A tryptophan on a short helix, near a strand surface dotted with acidic side chains, marks this site on a DUF4232 domain-containing protein from Acidobacteriaceae. The binder is a helical miniprotein of 88 residues. Every verdict on binding here comes from scoring the interface of a predicted structure, so neither structures nor outcomes are measured.

Target sequence: MAFVTMGLATAGTAQMPAKKLMKHPKPCPASWLSLALDPENGTFNGMSHSGTLLVLRNLGPMACTVPALPRLRFEDAHHHPLDVTRKAPVGMHPGPVMLPVVVPPNAELTSRLLWVDGDVFGDSSGSGSSASPEYLRVSLRGPVSAPANSDKNARSLRTAFHGTMYGPKGKPPEYTQTPLRRDPAWCGDRK

Starting binder: DNDVATYERFARILREIIRRSDDPELRARLRELLAEVERQLARARRRRRYTEEDDQAYIEARRKVKQLLRIYRELRARRGGRRRGRAA

The predicted pose of the binder on its target:
Amino acid sequence: MAFVTMGLATAGTAQMPAKKLMKHPKPCPASWLSLALDPENGTFNGMSHSGTLLVLRNLGPMACTVPALPRLRFEDAHHHPLDVTRKAPVGMHPGPVMLPVVVPPNAELTSRLLWVDGDVFGDSSGSGSSASPEYLRVSLRGPVSAPANSDKNARSLRTAFHGTMYGPKGKPPEYTQTPLRRDPAWCGDRK
Amino acid sequence: DNDVATYERFARILREIIRRSDDPELRARLRELLAEVERQLARARRRRRYTEEDDQAYIEARRKVKQLLRIYRELRARRGGRRRGRAA
């Protein structure tokens, strides 16, 4: 019983749980998050495209995770999903999987959305496709989107959206979406 | 509750760039925005419930802070040549 193993057991009382090594933050409950859009006075607009920041805030008490590239659903005025497709990410760093992003309490993450806002796809044979969503729904995490008629999906957030989106004839309108990240504006001088 | 920390952070950002800015017009705009942010901070300390109006106030504040921070950085980048001589 050689103990005073204890001599260092007082050091062992530091018993620092792995929490100093960072427990895995859990996925954010929807009730902790605020979702809003910020077009920044048209900063992202071009000749035939529009854009906005998607701004996601953690108002909860603890750090939590969200998908880096959350699934979006554009909805009409009656909350029915519209057929709008995310453009395949070209030039985005791939890897088979994007890791979840940690959002600390009181912090925000942003993503940039861009879409074609004029019918550059139409010609003498007809118009390109279009959709005029009134809402944007962001899925936080889930293997499969909740059914469209389920309003109890605690794993998604909805916000108002204003824009008309265009796409090629016979194909849904497309948008691009960047991964959620800390907005570089808040990173100080080092960048 | 959590907005208290958020608006405190905005106030810190604004005070820092006020301190660093040489441009009197920008400093005046920054001080005006700082006063607005401090009003929002006081409101956040008193309110009992978070509402959709609070989301809108946050988006407005973040947009304005970000805009003035961008202007500050642009002016600073042009003035950076001042220490090294004239950038011609």

Each variant is built from and compared with the reference, the best design so far.

## Variant 1

What follows from N to Y at position 2, Y to F at 50, L to F at 69 and R to M at 73? Binder N2 hydrogen-bonds to the backbone of target L59 and G60, Y50 to target R57, and R73 to the backbone of target A185. Binder L69 rests on the tryptophan, W186.

The variant is predicted to bind far worse, and no reliable pose emerges. Losing polar groups at 50 and 73 may contribute, but the four mutations cannot be separated.

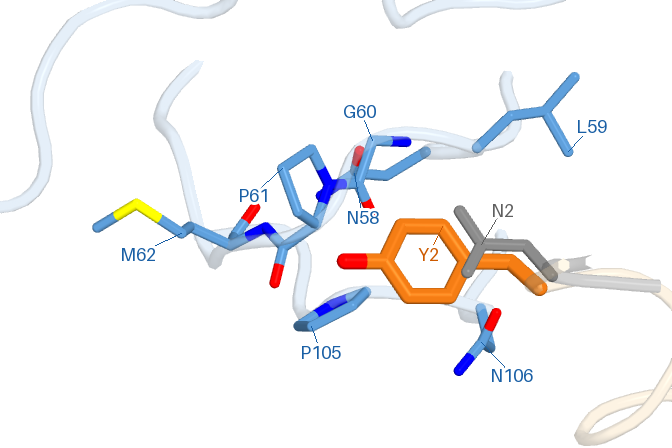
N to Y at position 2 is drawn on the reference pose near target L59, G60 and N106, with the old side chain gray, the new one orange and target residues blue. Only one of the repeated predictions is pictured each time, with dashes for its possible hydrogen bonds; a bond that most other predictions lack is treated as absent in the text.

## Variant 2

How does the binder fare with F to N at position 10 and R to L at 20? Its F10 lies against target W186, while R20 has no consistent partner.

Predicted affinity is much lower, and the placement is uncertain. A small polar amide is probably a poor substitute for a phenyl ring against tryptophan, though position 20 may also matter.

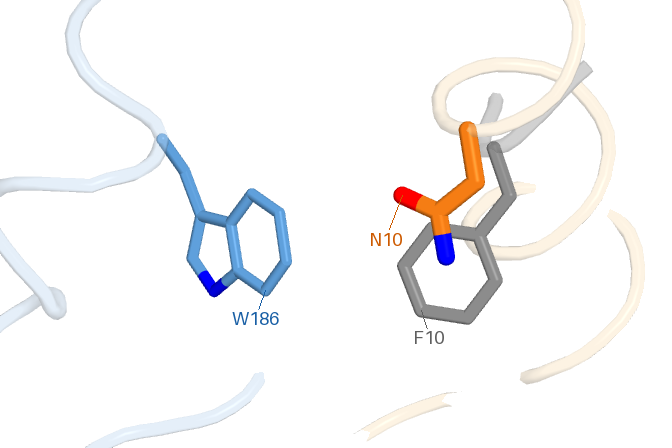
F to N at position 10 is overlaid on the reference pose beside target W186.

## Variant 3

What about F to I at position 10 with D to N at 55? Binder F10 contacts target W186, and binder D55 hydrogen-bonds to target S34.

This is a much poorer predicted binder. Yet I10 still meets W186, and N55 keeps the bond to S34 while adding one to the backbone of target L35. Some packing against target N106, D38 and E40 disappears. The contacts explain little of so large a drop, although removing a negative charge near target R57 could be costly.

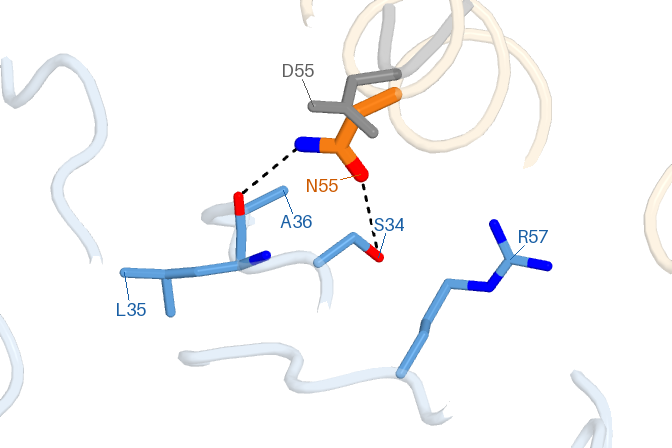
D to N at position 55 appears with target S34, L35, A36 and R57.

## Variant 4

What do A to G at position 5 and R to Q at 63 do? Binder A5 leans on target N106, and R63 lies against target D38 and N41.

The pair is predicted to be advantageous and becomes the reference. G5 only grazes N106, while Q63 hydrogen-bonds to D38. Binder D55 gains a salt bridge to target R57, though binder N2 loses its backbone bonds. Glutamine's shorter reach may suit D38, but neither mutation is tested alone.

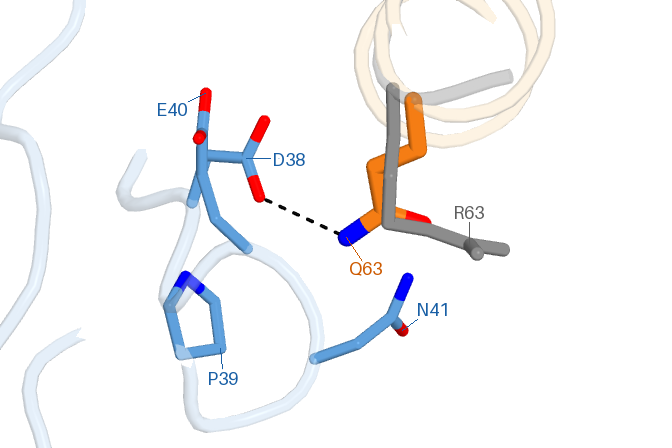
R to Q at position 63 is shown beside target D38, P39, E40 and N41.

## Variant 5

How do D to N at position 3, F to N at 10, R to L at 62 and Y to F at 72 play out? Binder D3 brushes target R57 and L59, F10 meets W186, and Y72 has no regular contact. Binder R62 forms salt bridges with target D38, E40, E108 and D183 and lies against V55 and W186.

By the score the variant is far inferior, with no dependable pose. Leucine cannot balance that acidic cluster, a plausible cause, but asparagine at 10 is again a suspect.

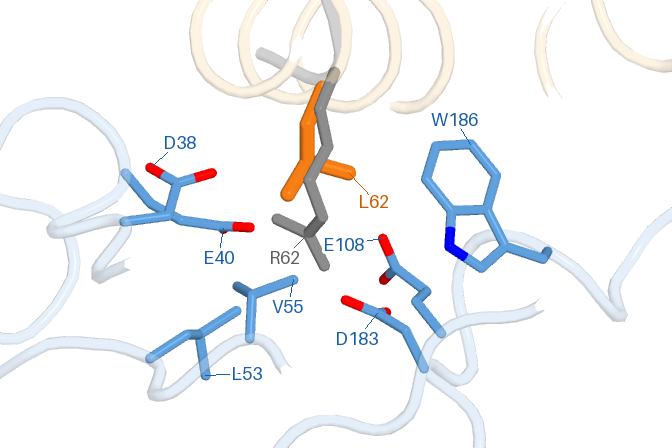
R to L at position 62 is placed on the reference pose among target D38, E40, E108, D183 and W186.

## Variant 6

What happens with only I to V at position 59? Binder I59 sits on target A36, D38 and V55.

The mutation is predicted to be tolerated, scoring about the same, and the reference stays. Valine, one carbon smaller, keeps only the contact with D38. The additional packing of isoleucine therefore seems to add little.

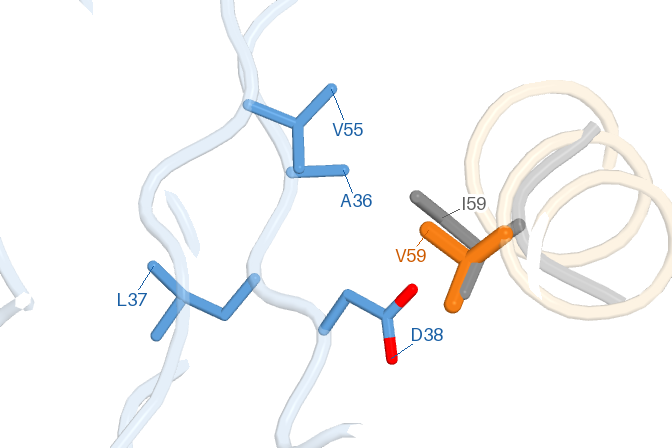
I to V at position 59 faces target A36, L37, D38 and V55.

## Variant 7

Where do Y to E at position 58, I to K at 59, V to L at 65 and R to H at 76 lead? Binder Y58 lies along target R57 and hydrogen-bonds to E108. I59 covers target A36, D38 and V55, V65 touches W186, and R76 has no steady partner.

Predicted binding is far worse. The binder takes a different pose, in which none of the new residues holds a contact. Charges at 58 and 59 may disrupt the packing surface, and a glutamate could repel target E108.

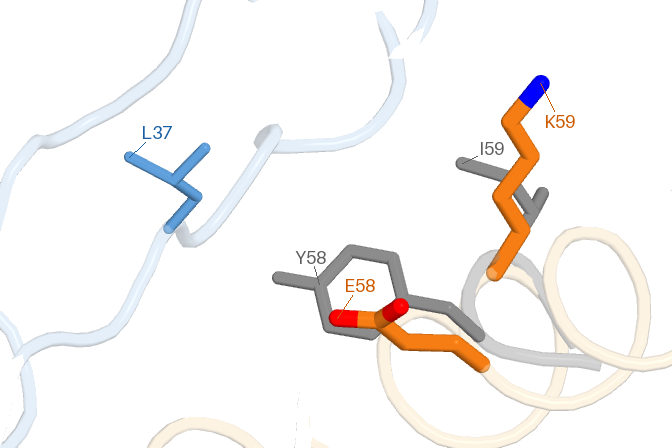
I to K at position 59 and Y to E at 58 are shown with target L37, the earlier binder overlaid on the variant's pose.

## Variant 8

What comes of D to Y at position 54, D to E at 55, Y to N at 58 and L to A at 69? Binder D54 skims target R57, D55 engages S34 and R57, Y58 spans R57 and E108, and L69 meets W186.

The set is predicted to be highly damaging, and the model cannot place the binder with confidence. Three mutations alter the surroundings of target R57 while alanine offers W186 less cover, so several causes are possible.

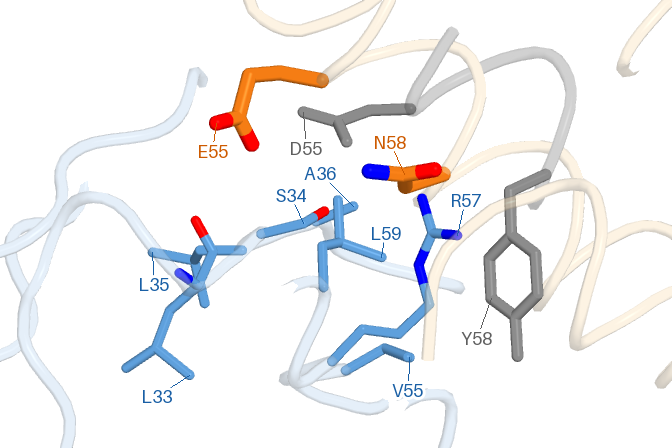
D to E at position 55 and Y to N at 58 are drawn on the reference pose near target S34, V55 and R57.

## Variant 9

What is the effect of R to A at position 43? This residue, on the binder's second helix, makes no lasting contact with the target.

The variant is a better predicted binder and takes over as the reference. A43 makes no contact either, but binder N2 gains a backbone-to-backbone hydrogen bond with target L59. The benefit is presumably indirect, perhaps because alanine favors the helix.

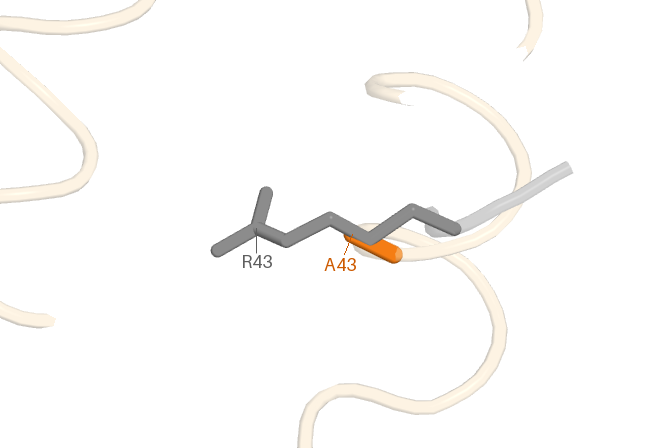
R to A at position 43 is shown with no target residue close enough to draw.

## Variant 10

How do G to A at position 5, T to D at 6, F to L at 10 and A to N at 57 work together? Binder G5 grazes target N106, T6 touches N106 and hydrogen-bonds to R57, and F10 meets W186. Binder A57 has no stable contact.

Predicted affinity is far lower. A5 regains N106, and salt bridges join binder D6 to target R57 and binder R9 to target E108. However, L10 hardly reaches W186, binder R62 leaves target V55, and N2 loses its backbone bond. The lost contacts may outweigh the new charge pairs.

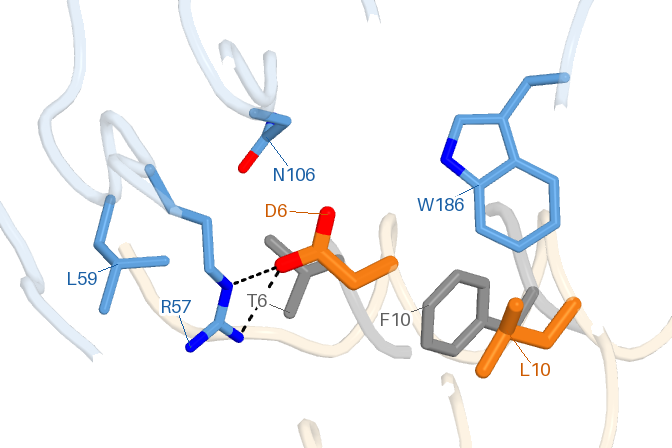
T to D at position 6 and F to L at 10 appear with target R57, L59, N106 and W186.

## Variant 11

What results from T to E at position 6 and R to H at 62? Binder T6 hydrogen-bonds to target R57, and R62 pairs with the acidic cluster.

The design is predicted to bind much worse and has no trustworthy pose. Histidine is shorter than arginine and mostly neutral, so it probably cannot link those carboxylates. An acid at 6, also present in the previous variant, may share the blame.

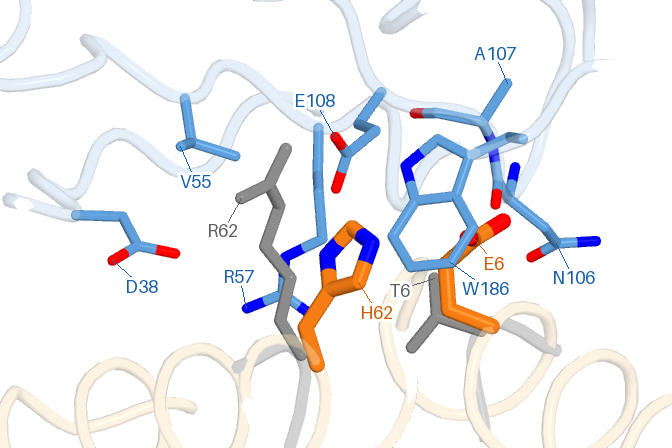
R to H at position 62 and T to E at 6 are overlaid on the reference pose near target D38, R57, E108 and W186.

## Variant 12

What about N to Q at position 2, R to K at 9, Y to W at 58 and Q to N at 63? Binder N2 bonds through its backbone to target L59, and R9 sits near the like-charged target R182. Y58 contacts target R57 and E108, and Q63 bonds to D38.

The combination is far inferior by the score. Q2 and K9 only brush the target, while N63 keeps its bond to D38. W58 lies on target V55 and R57 without bonding to E108, and binder R62 loses its salt bridge to E40. The bulkier ring may disturb this network, and a new bridge from binder D3 to target R57 does not appear to compensate.

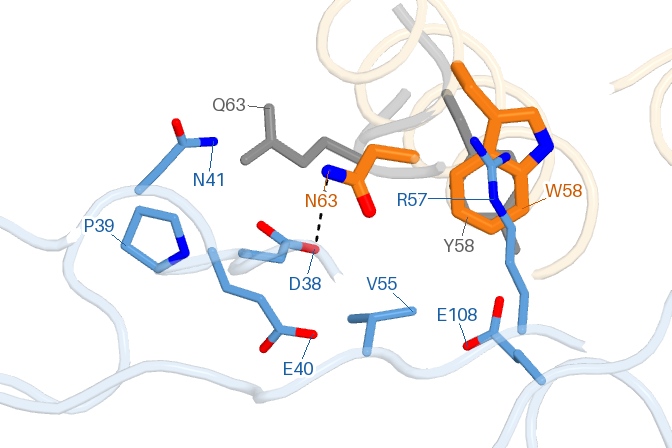
Y to W at position 58 and Q to N at 63 are shown with target D38, E40, V55, R57 and E108.

## Variant 13

How does the binder respond to D to S at position 1, R to Q at 9, R to Y at 62 and R to Q at 73? Its D1 touches target W32 and L59, and R9 neighbors R182. R62 sits in the acidic cluster, and R73 bonds to the backbone of target A185 and C187.

It becomes a far poorer predicted binder, with an unresolved pose. Tyrosine can donate a hydrogen bond but lacks the charge that the cluster seems to need, though the other mutations could contribute.

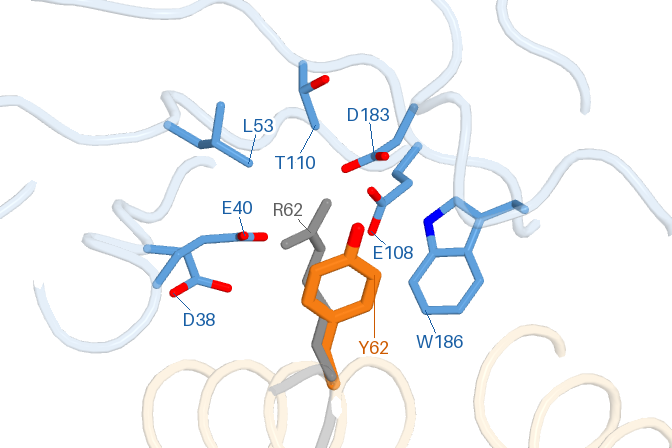
R to Y at position 62 is drawn on the reference pose among target D38, E40, E108, D183 and W186.

## Variant 14

What does R to K at position 9 do alone? Binder R9 lies close to target R182, another positive residue.

Predicted affinity is essentially unchanged, and the mutation is not kept. K9 rests on target N106 and hydrogen-bonds to its backbone, for no evident gain. This suggests that the drop in variant 12 arises from its other mutations.

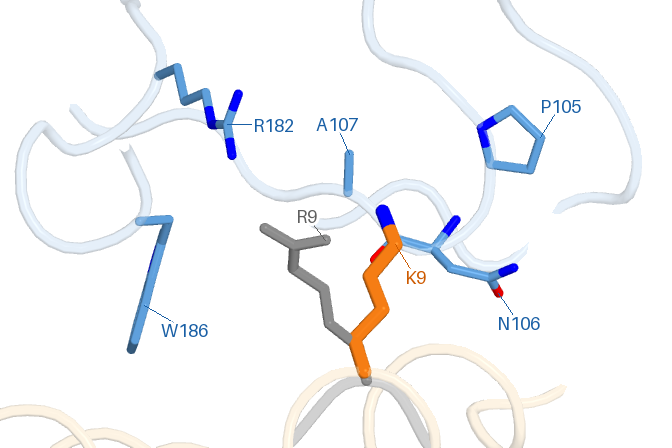
R to K at position 9 appears beside target N106, A107, R182 and W186.

## Variant 15

What follows from V to A at position 4, L to V at 41, R to N at 84 and A to L at 88? None of these binder residues is in regular contact with the target.

The variant is superior by the score and becomes the reference. The new side chains make no steady contacts either. Binder D3 now rests on target L59, while N2 loses its backbone bond there. These small shifts do not explain the gain.

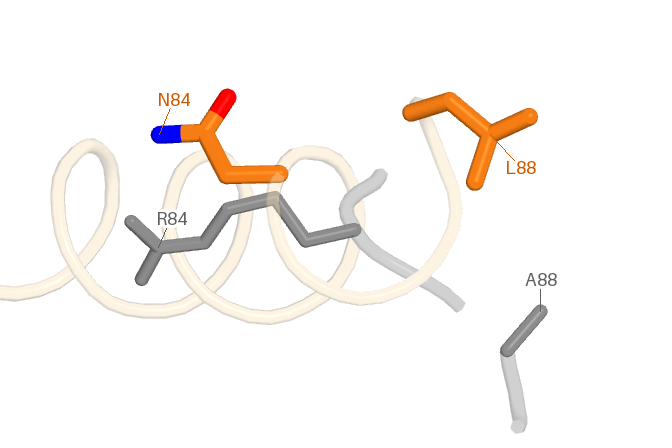
A to L at position 88 and R to N at 84 are shown with the earlier binder overlaid on the variant's pose and no target residue near enough to draw.

## Variant 16

How do R to Q at position 62 and R to E at 70 fare? Binder R62 bridges the target's acidic cluster, and R70 just reaches target E40.

They are predicted to be severely damaging, leaving no credible pose. Glutamine cannot form salt bridges, and glutamate brings a negative charge near E40, so both may work against this acidic surface.

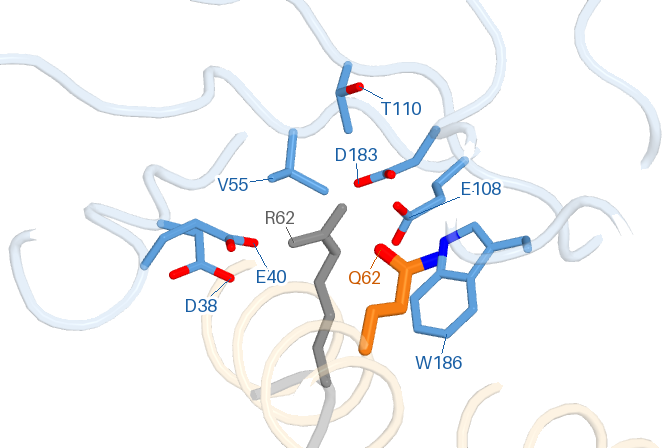
R to Q at position 62 is placed on the reference pose among target D38, E40, E108, D183 and W186.

## What the target favors

The best design is variant 15, which is predicted to bind far better than the start and has a confidently modelled interface. It carries A to G at position 5, R to Q at 63, R to A at 43, V to A at 4, L to V at 41, R to N at 84 and A to L at 88.

Final binder: DNDAGTYERFARILREIIRRSDDPELRARLRELLAEVERQVAAARRRRRYTEEDDQAYIEARQKVKQLLRIYRELRARRGGRRNGRAL

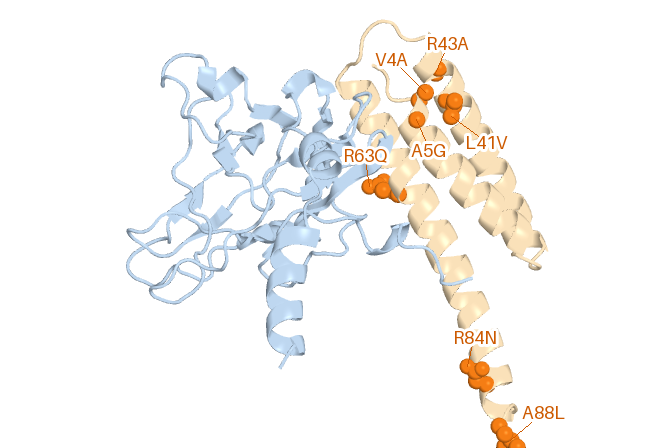
The whole final complex has the target in pale blue, the binder in pale orange and the side chains that differ from the start as orange spheres.

The predictions favor arginine at binder position 62, where it joins target D38, E40, E108 and D183, supported by binder K66. Every variant that replaces it loses a reliable pose, although each also carries other mutations.

Target W186 is best served by a nonpolar surround, here binder F10, I13, V65 and L69. Variants with asparagine, isoleucine or leucine at 10 all score far worse, again alongside other changes. Around target R57, the favored arrangement is binder T6, Y50, D55 and Y58, with the last also bonding to target E108. At the edges, binder Q63 bonds to target D38, and R73 to the backbone of A185 and C187.

Position 59 accepts isoleucine or valine, position 9 accepts arginine or lysine, and residues outside the interface can still raise predicted affinity. The predictions argue against removing positive charge from the acidic cluster, thinning the cover on W186, or trading established packing for new salt bridges.